# Side-chain replacements in a nanobody against Cu-Zn superoxide dismutase

A positively charged lysine sits on a helix amid loops rich in glycine and aspartate. It marks the site on a bacterial Cu-Zn superoxide dismutase that this nanobody is modelled against. Every structure and binding outcome here is computed, not measured.

Target sequence: MRRKFITLAALILLSAPANAQSGATAKLATQDGKEIGTVTLKETAKQGVLLNMKLNGVPAGEHAIHIHETGKCEGDFKSAGGHFNPDGHKHGVLAEGGHHAGDLPNIHVPASGNLQIEILAPKVTLAKGTKNSLFDDDGSAIVIHQGVDDYSSQPAGDAGGRMVCGVIVAAQ

Starting nanobody: QVQLQESGGGLVQPGGSLRLSCAASGSISSIPSFGWYRQPPGKQREWVATINKDGRTDYADSVKGRFAISRDNAKNTVYLQMNDLKPEDTAVYYCNAESARSESWGQGTQVTVSS

A model of the two together, with the target as the first chain:
Amino acid sequence: MRRKFITLAALILLSAPANAQSGATAKLATQDGKEIGTVTLKETAKQGVLLNMKLNGVPAGEHAIHIHETGKCEGDFKSAGGHFNPDGHKHGVLAEGGHHAGDLPNIHVPASGNLQIEILAPKVTLAKGTKNSLFDDDGSAIVIHQGVDDYSSQPAGDAGGRMVCGVIVAAQ
Amino acid sequence: QVQLQESGGGLVQPGGSLRLSCAASGSISSIPSFGWYRQPPGKQREWVATINKDGRTDYADSVKGRFAISRDNAKNTVYLQMNDLKPEDTAVYYCNAESARSESWGQGTQVTVSS
């Protein structure tokens, strides 16, 4: 018995968009588990991912921040691996052959320890199926360092210890 | 900022062992954390092992039970003992020293696991 509506259902399924990941979040915590903020990530039309960060209780001053290539925030956060770098570039926006897709500008935390900022990450995507996806097999994480990214030292900008980490997870 | 130099890499058959050394230019007794990372051919640099000043260690899942990190403060040297080596362990191995606001990296040593 032939089902006439099934042919149209197959057409609908074939046209379904792969992008169910229009948004993501990361809950940021210190090594001892103190929650210090949240990052909301939104896919843009053609400009990568827009990060909105709300931080509370971060030490004042300049801190490096990067997207790391492994979605694990364990121990001293070395479990997050190196910077997200699917294209094999050098570290840093000031370095010849830079930068990593996961490289971000330093954040400047005021004396209150509270900061809300937005950062564009133009070389990453929340869509699955590309090498620049933040949702590859190993996932990804946001790491805030105690030190400052000098934007040129290889391989990681001399940023020092990993103070804060959050795994990037799909919203919704 | 301490300078680091790796050594002990080379060619080894599957199932074999190597010990990597990371010699520091100065005292390591006060350095909070050392790590080993590796970069396989055509892949991103990935974490392998960590040892803290208090001697606590941690390992990536892919190397647990086969690799052992240690530090010898008297010799200013960190080691990575690699046992039961597999072709997927082929990489340039890097030593990392990490303090609160600074980090140092070695130049790397090549490990090749091949028959």
């Amino acid at each position: 018995m032939r089902r006439k509506f099934i042919t149209l259902a197959a057409l609908i399924l074939l046209s379904a968009p792969a992008n169910a990941q229009s948004g993501a979040t990361a809950k940021l915590a210190t090594q001892d588990g103190k929650e210090i903020g949240t990052v909301t990530l939104k896919e843009t039309a053609k400009q990568g991912v827009l990060l909105n960060m709300k931080l509370n209780g971060v030490p004042a001053g300049e801190h490096a921040i990067h997207i790391h290539e492994t979605g694990k925030c364990e121990g001293d956060f070395k479990s997050a691996g190196g910077h997200f770098n699917p294209d094999g570039h050098k570290h840093g926006v000031l370095a010849e052959g830079g930068h990593h897709a996961g490289d971000l500008p330093n954040i400047h935390v005021p004396a209150s320890g509270n900061l809300q900022i937005e950062i564009l990450a133009p070389k990453v995507t929340l869509a699955k199926g590309t090498k620049n996806s933040l949702f590859d097999d190993d996932g990804s994480a946001i790491v805030i360092h105690q030190g400052v990214d000098d934007y040129s030292s290889q391989p990681a900008g001399d940023a020092g210890g990993r103070m804060v980490c959050g795994v990037i997870v799909a919203a919704q | 900022q301490v300078q680091l130099q790796e050594s002990g890499g080379g060619l080894v058959q599957p199932g074999g062992s190597l010990r990597l050394s990371c010699a520091a230019s100065g005292s390591i007794s006060s350095i909070p954390s050392f790590g080993w990372y590796r970069q396989p051919p055509g892949k991103q640099r990935e974490w392998v092992a960590t040892i803290n000043k208090d001697g606590r260690t941690d390992y990536a899942d892919s190397v647990k039970g086969r690799f052992a990190i240690s530090r010898d403060n008297a010799k200013n040297t960190v080691y990575l003992q690699m046992n039961d080596l597999k072709p997927e362990d082929t990489a340039v191995y890097y030593c990392n020293a990490e303090s609160a606001r600074s980090e140092s990296w070695g130049q790397g040593t090549q490990v090749t696991v091949s028959s």

Residues are numbered sequentially along each chain, without an antibody numbering scheme. The lysine is the target's Lys78, which the binder's Ser33, Tyr37, Trp47, Thr50 and Glu98 surround. The binder's CDR3 loop also runs along the target's Asp158 to Gly161. The starting nanobody serves as the best design so far until a trial improves on it.

## S33E and A100L

The binder's Ser33, in CDR1, hydrogen-bonds to the target's Lys78, while Ala100, in CDR3, pairs backbone to backbone with the target's Gly161. Imagine a version with S33E and A100L. How would its affinity compare with the best design so far?

Its predicted affinity is far lower, and no reliable binding pose emerges. Glutamate could attract a lysine, but both new side chains are larger and may crowd the interface. Neither can be blamed individually.

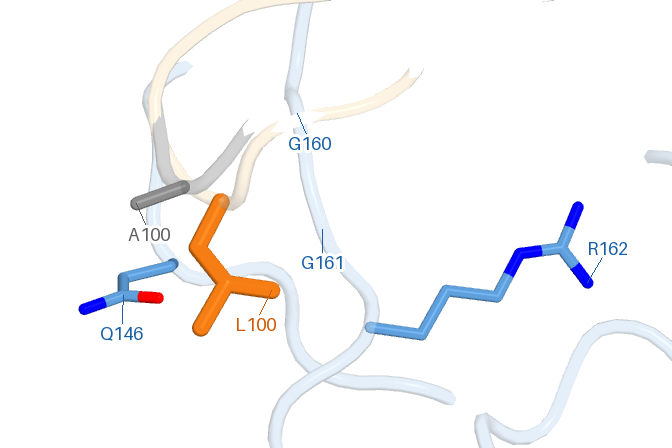
A100L is overlaid on the earlier pose near the target's Gln146, Gly161 and Arg162, with the old side chain gray, the new one orange and target residues blue. The close-ups each come from a single predicted structure, whose polar contacts are dashed; the text goes by what most predictions agree on, which may be fewer bonds.

## E98P and S102R

In CDR3, Glu98 forms a salt bridge with the target's Lys78 and rests against Gly160 and Gly161. The binder's Ser102 hydrogen-bonds to the target's Asp158. Do E98P and S102R help, hurt or make no difference?

They are predicted to hurt badly, leaving the placement uncertain. Proline removes the salt bridge's negative partner and restricts the backbone, which probably outweighs anything arginine offers Asp158.

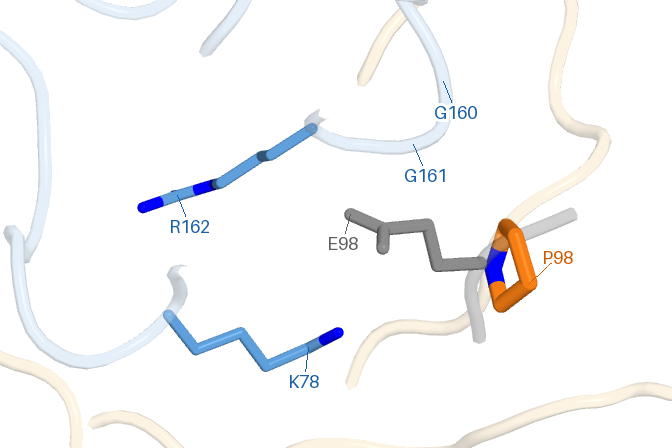
E98P is overlaid on the earlier pose near the target's Lys78, Gly160 and Gly161.

## S33R

This trial replaces only the binder's Ser33, a hydrogen-bond partner of the target's Lys78. True or false: with S33R, the nanobody binds less well than the best design so far.

True, and by a wide predicted margin. The model finds no convincing complex. Arginine brings bulk and positive charge next to a lysine, and either could be the problem.

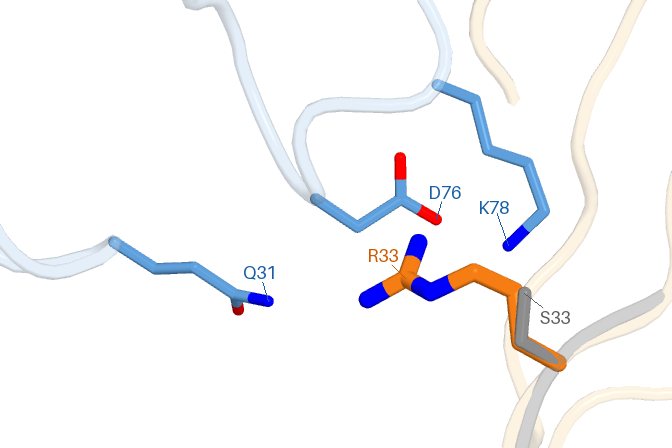
S33R is overlaid on the earlier pose near the target's Asp76 and Lys78.

## G35Y and E98N

The binder's Gly35, in CDR1, only grazes the target's Lys78, with which Glu98 forms its salt bridge. Assume G35Y and E98N are introduced. Is binding predicted to drop?

Yes, it is predicted to drop steeply, with no dependable pose. Asparagine lacks the charge for a salt bridge, and tyrosine may fill space the lysine needs.

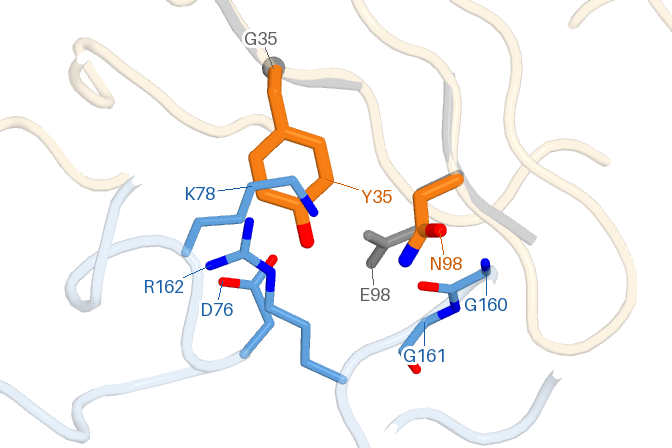
G35Y and E98N are overlaid on the earlier pose near the target's Asp76, Lys78 and Gly161.

## E98Y

Here the only change is to the binder's Glu98, which touches the target's Lys78, Gly160 and Gly161. Is the E98Y variant worse at binding than the best design so far?

Yes, it is predicted to be much worse and cannot be placed with confidence. An aromatic ring can lie against lysine, but here it apparently cannot stand in for a carboxylate.

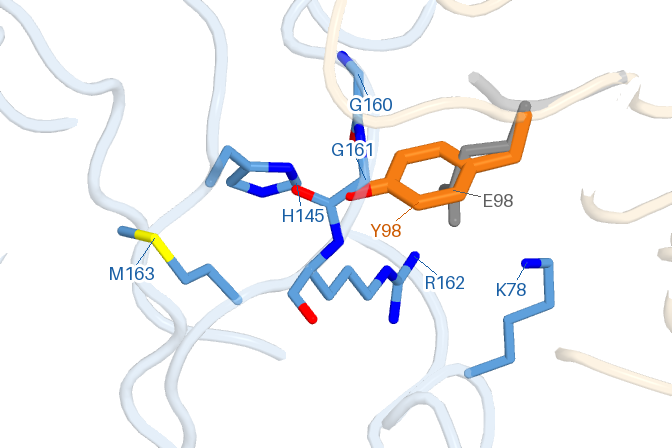
E98Y is overlaid on the earlier pose near the target's Lys78, Gly161 and Arg162.

## E98K and E103G

Along with Glu98, the partner of the target's Lys78, this trial changes Glu103 in CDR3. Its backbone hydrogen-bonds to the target's Asp158, and its side chain to the backbone of Ala159 and Gly160. Would E98K and E103G alter binding?

Yes, predicted binding is far weaker, and the pose is unresolved. Lysine would face a like charge, while glycine has no side chain to hold the target's loop. Both plausibly contribute.

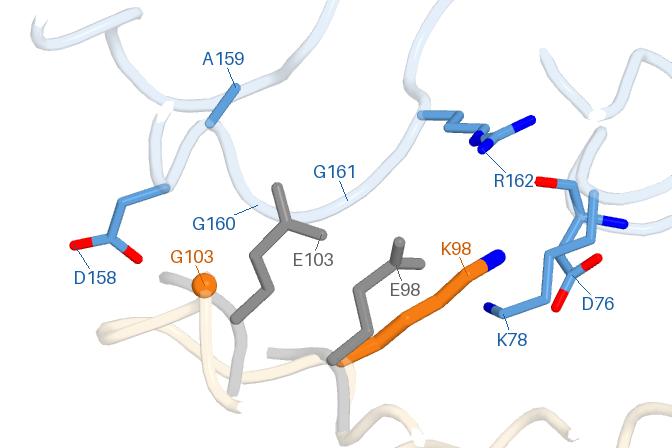
E98K and E103G are overlaid on the earlier pose near the target's Lys78, Asp158 and Gly160.

## N52Y

The binder's Asn52, in CDR2, makes only glancing contact with the target's Asp76. Imagine a version that differs only by N52Y. How would its affinity compare?

Its predicted affinity is higher, so N52Y is carried forward. Tyr52 lies against Asp76 and hydrogen-bonds to it, and the binder's Gln44 gains contact with the target's Pro86. Tyrosine probably suits the spot because it combines reach, a broad ring and a hydroxyl group.

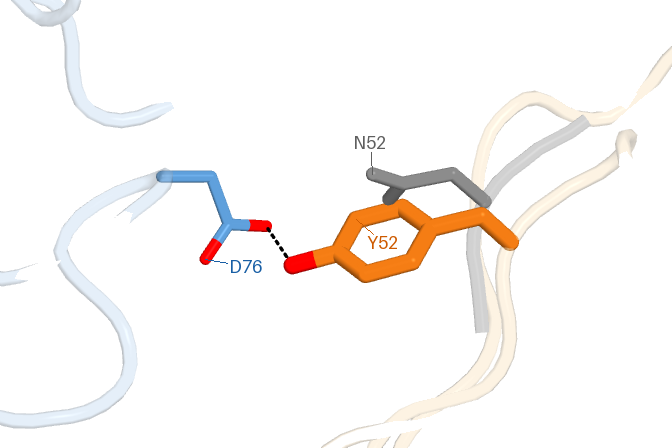
N52Y is shown beside the target's Asp76.

## E103T

In the design carrying Tyr52, the binder's Glu103 still contacts the target's Asp158 and hydrogen-bonds to the backbone of Ala159 and Gly160. Is E103T helpful, harmful or neutral?

It is predicted to be very harmful, and no trustworthy pose remains. Backbone NH groups make good partners for a carboxylate, and short, uncharged threonine probably cannot engage them in the same way.

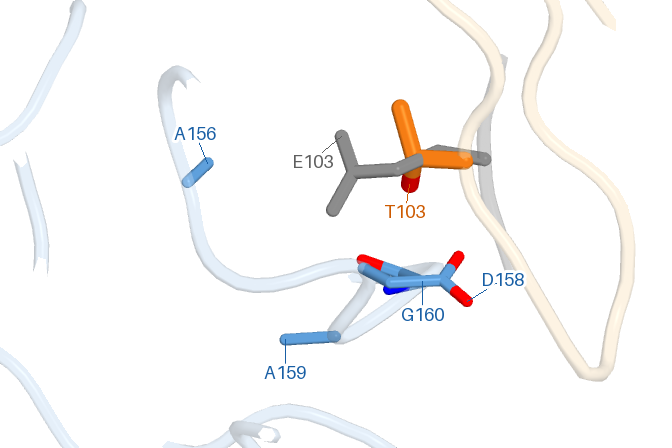
E103T is overlaid on the earlier pose near the target's Asp158, Ala159 and Gly160.

## S33N and E103Y

The binder's Ser33 bonds to the target's Lys78, and Glu103 to the loop from Asp158 to Gly160. True or false: S33N with E103Y weakens binding.

True: the predicted loss is large, with no settled arrangement of the two proteins. Tyrosine removes the same carboxylate that threonine did, which may be enough to explain it. Asparagine's own effect is unknown.

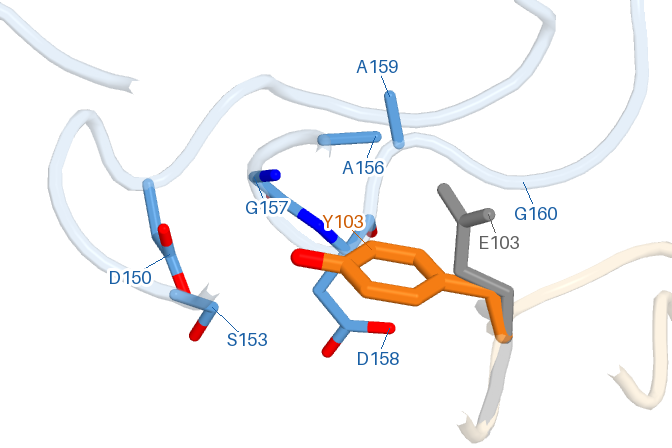
E103Y is overlaid on the earlier pose near the target's Asp158, Ala159 and Gly160.

## R101Y and S102H

In CDR3, Arg101 hydrogen-bonds to the backbone of the target's Gln146 and touches Gly147. The binder's Ser102 now merely brushes the target's Asp158 and Gly160. Assume R101Y and S102H are made. Is binding expected to drop?

No, it is expected to rise, and both replacements enter the best design so far. Tyr101 contacts and hydrogen-bonds to Gln146, and His102 does likewise with Asp158. Polar rings can supply surface and hydrogen bonds together, though this trial cannot divide the credit.

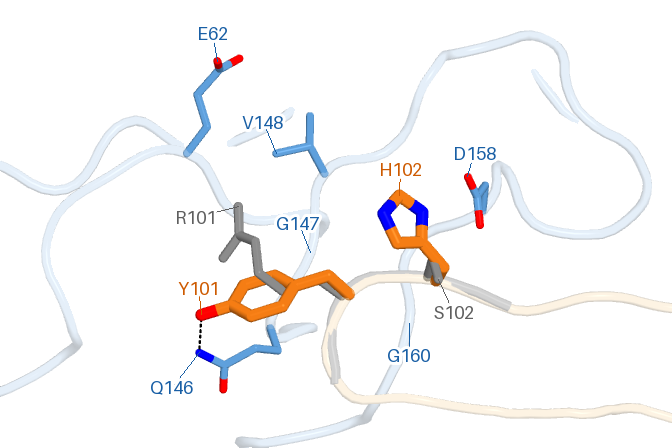
R101Y and S102H are shown near the target's Gln146, Gly147 and Asp158.

## S99D and Y101R

Ser99, in CDR3, pairs through its backbone with the target's Gly161, and the binder's Tyr101 bonds to the target's Gln146. Is a variant with S99D and Y101R worse than the best design so far?

No, it is predicted to be better, and both are kept. Asp99 retains the backbone bond, while the restored Arg101 hardly touches the target. Elsewhere, the binder's Tyr37 settles against the target's Lys78, and Tyr52 bonds to the backbone of Asp76. Contacts at the replaced positions do not explain the gain, but Tyr101 appears dispensable.

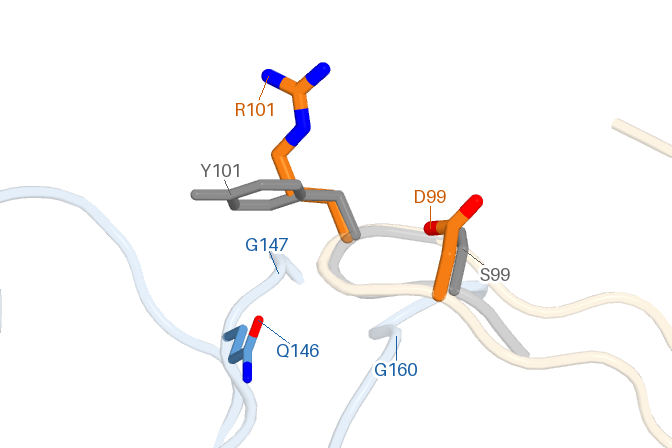
S99D and Y101R are shown near the target's Gln146, Gly147 and Gly160.

## S33T and T50N

The binder's Ser33 hydrogen-bonds to the target's Lys78, and Thr50, in CDR2, rests against the same lysine. Would S33T and T50N change how well the nanobody binds?

Yes, it is predicted to bind much more weakly. Thr33 has no lasting target contact, and Asn50 bonds to the target's Asp76 instead. The binder's Tyr37 gains a hydrogen bond to Lys78 but loses its packing on Lys78 and Gly81 and its bond to Arg162. New hydrogen bonds, including one from the binder's Gln44 to the target's Glu69, seem not to repay a disturbed fit around the lysine.

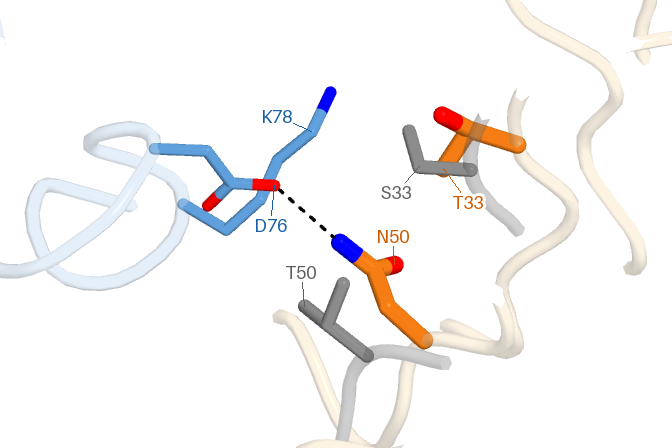
S33T and T50N are shown near the target's Asp76 and Lys78.

## Y52L and R101T

The binder's Tyr52 lies against the target's Asp76 and bonds to its backbone, while Arg101 skims Gly147 and the Asp158 loop. Imagine introducing Y52L and R101T. Where would affinity stand?

It is computed to be far lower. Thr101 rests on Gly147, but Leu52 scarcely reaches Asp76, and its side chain cannot hydrogen-bond. The binder's Arg45 and Glu103 lose bonds to the backbone of the target's Gly82 and Gly160, and the binder's Asp58 nears the like-charged target Glu74. Losing the tyrosine is probably part of the cause.

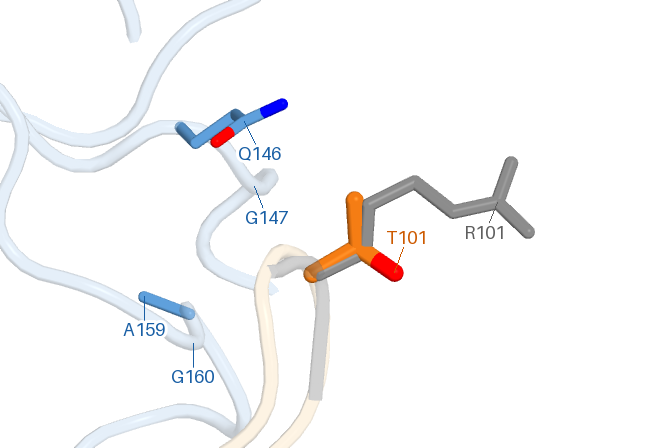
R101T is shown near the target's Gln146, Gly147 and Gly160.

## Y52S

This trial changes only the binder's Tyr52, which packs and hydrogen-bonds at the target's Asp76. Does Y52S help, hurt or leave binding level?

It is predicted to hurt. Ser52 keeps no steady hold on the target. The binder's Gln44 gains a bond to the target's Asn85, but Ser33 loses Lys78, and Tyr37 loses Gly81 and Arg162. A hydroxyl without tyrosine's reach appears insufficient.

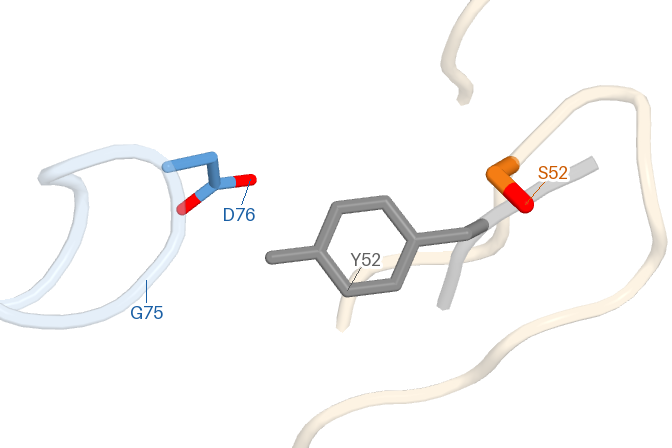
Y52S is shown near the target's Gly75 and Asp76.

## Y52E and A100P

The binder's Tyr52 engages the target's Asp76, and Ala100 pairs with the backbone of the target's Gly161. True or false: Y52E with A100P binds less well than the best design so far.

True, with a large predicted loss. Pro100 keeps the backbone bond, but Glu52 puts negative charge beside Asp76. The binder's Arg45 and Glu103 lose their bonds to the target's Gly82 and Gly160. Repulsion and the missing ring are likely causes, though proline may contribute.

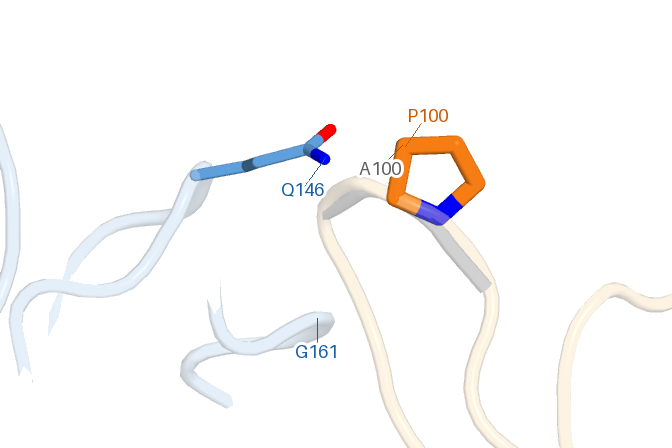
A100P is shown near the target's Gln146 and Gly161.

## T50F and E98Q

The binder's Thr50 touches the target's Lys78, and Glu98 forms its salt bridge there while lying near the like-charged Asp76. Assume T50F and E98Q are introduced. Is binding predicted to fall?

Yes, it is predicted to fall sharply, without a credible pose. Glutamine keeps glutamate's shape but gives up the salt bridge, and phenylalanine may crowd the lysine. Any relief of repulsion from Asp76 seems too small to compensate.

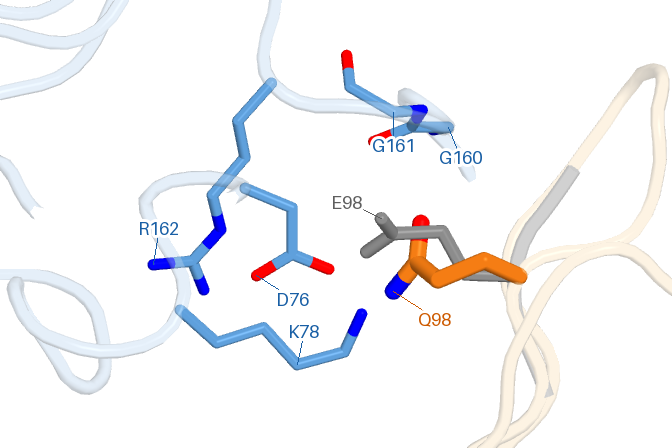
E98Q is overlaid on the earlier pose near the target's Asp76, Lys78 and Gly161.

## What this target wants from a binder

The best design overall carries N52Y, S99D and S102H. It is predicted to bind far better than the start, with a confidently modelled interface.

Final nanobody: QVQLQESGGGLVQPGGSLRLSCAASGSISSIPSFGWYRQPPGKQREWVATIYKDGRTDYADSVKGRFAISRDNAKNTVYLQMNDLKPEDTAVYYCNAEDARHESWGQGTQVTVSS

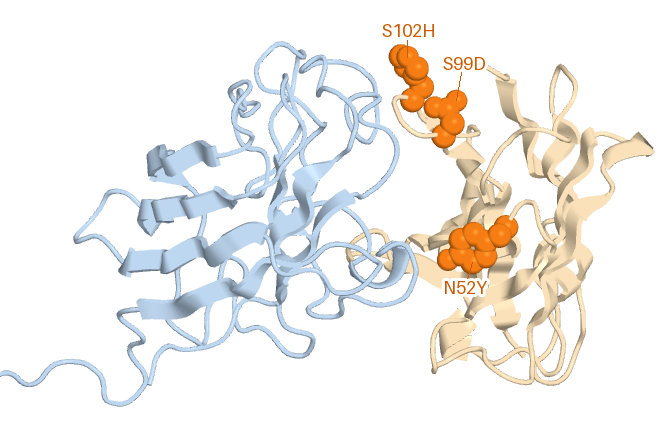
The final complex shows the target in pale blue, the binder in pale orange and the side chains that differ from the start as orange spheres.

Around the target's Lys78, the predictions favor the binder's Glu98 for its charge, small polar Ser33 and Thr50, and aromatic Tyr37 and Trp47. At the target's Asp76 they favor tyrosine at binder position 52, which both packs and hydrogen-bonds.

Along the target's Asp158 to Gly161, they favor the binder's Glu103 facing the backbone, His102 beside Asp158, and backbone pairing through positions 99 and 100. His102 and Asp99 each arrived with another replacement, so their individual worth is uncertain. The binder's Gln44, Arg45, Asp61 and Trp105 add framework contacts but, like Tyr37 and Trp47, are untested.

The predictions argue against removing either CDR3 glutamate, adding bulk or positive charge beside the target's Lys78, and placing a short, purely hydrophobic or acidic side chain at binder position 52.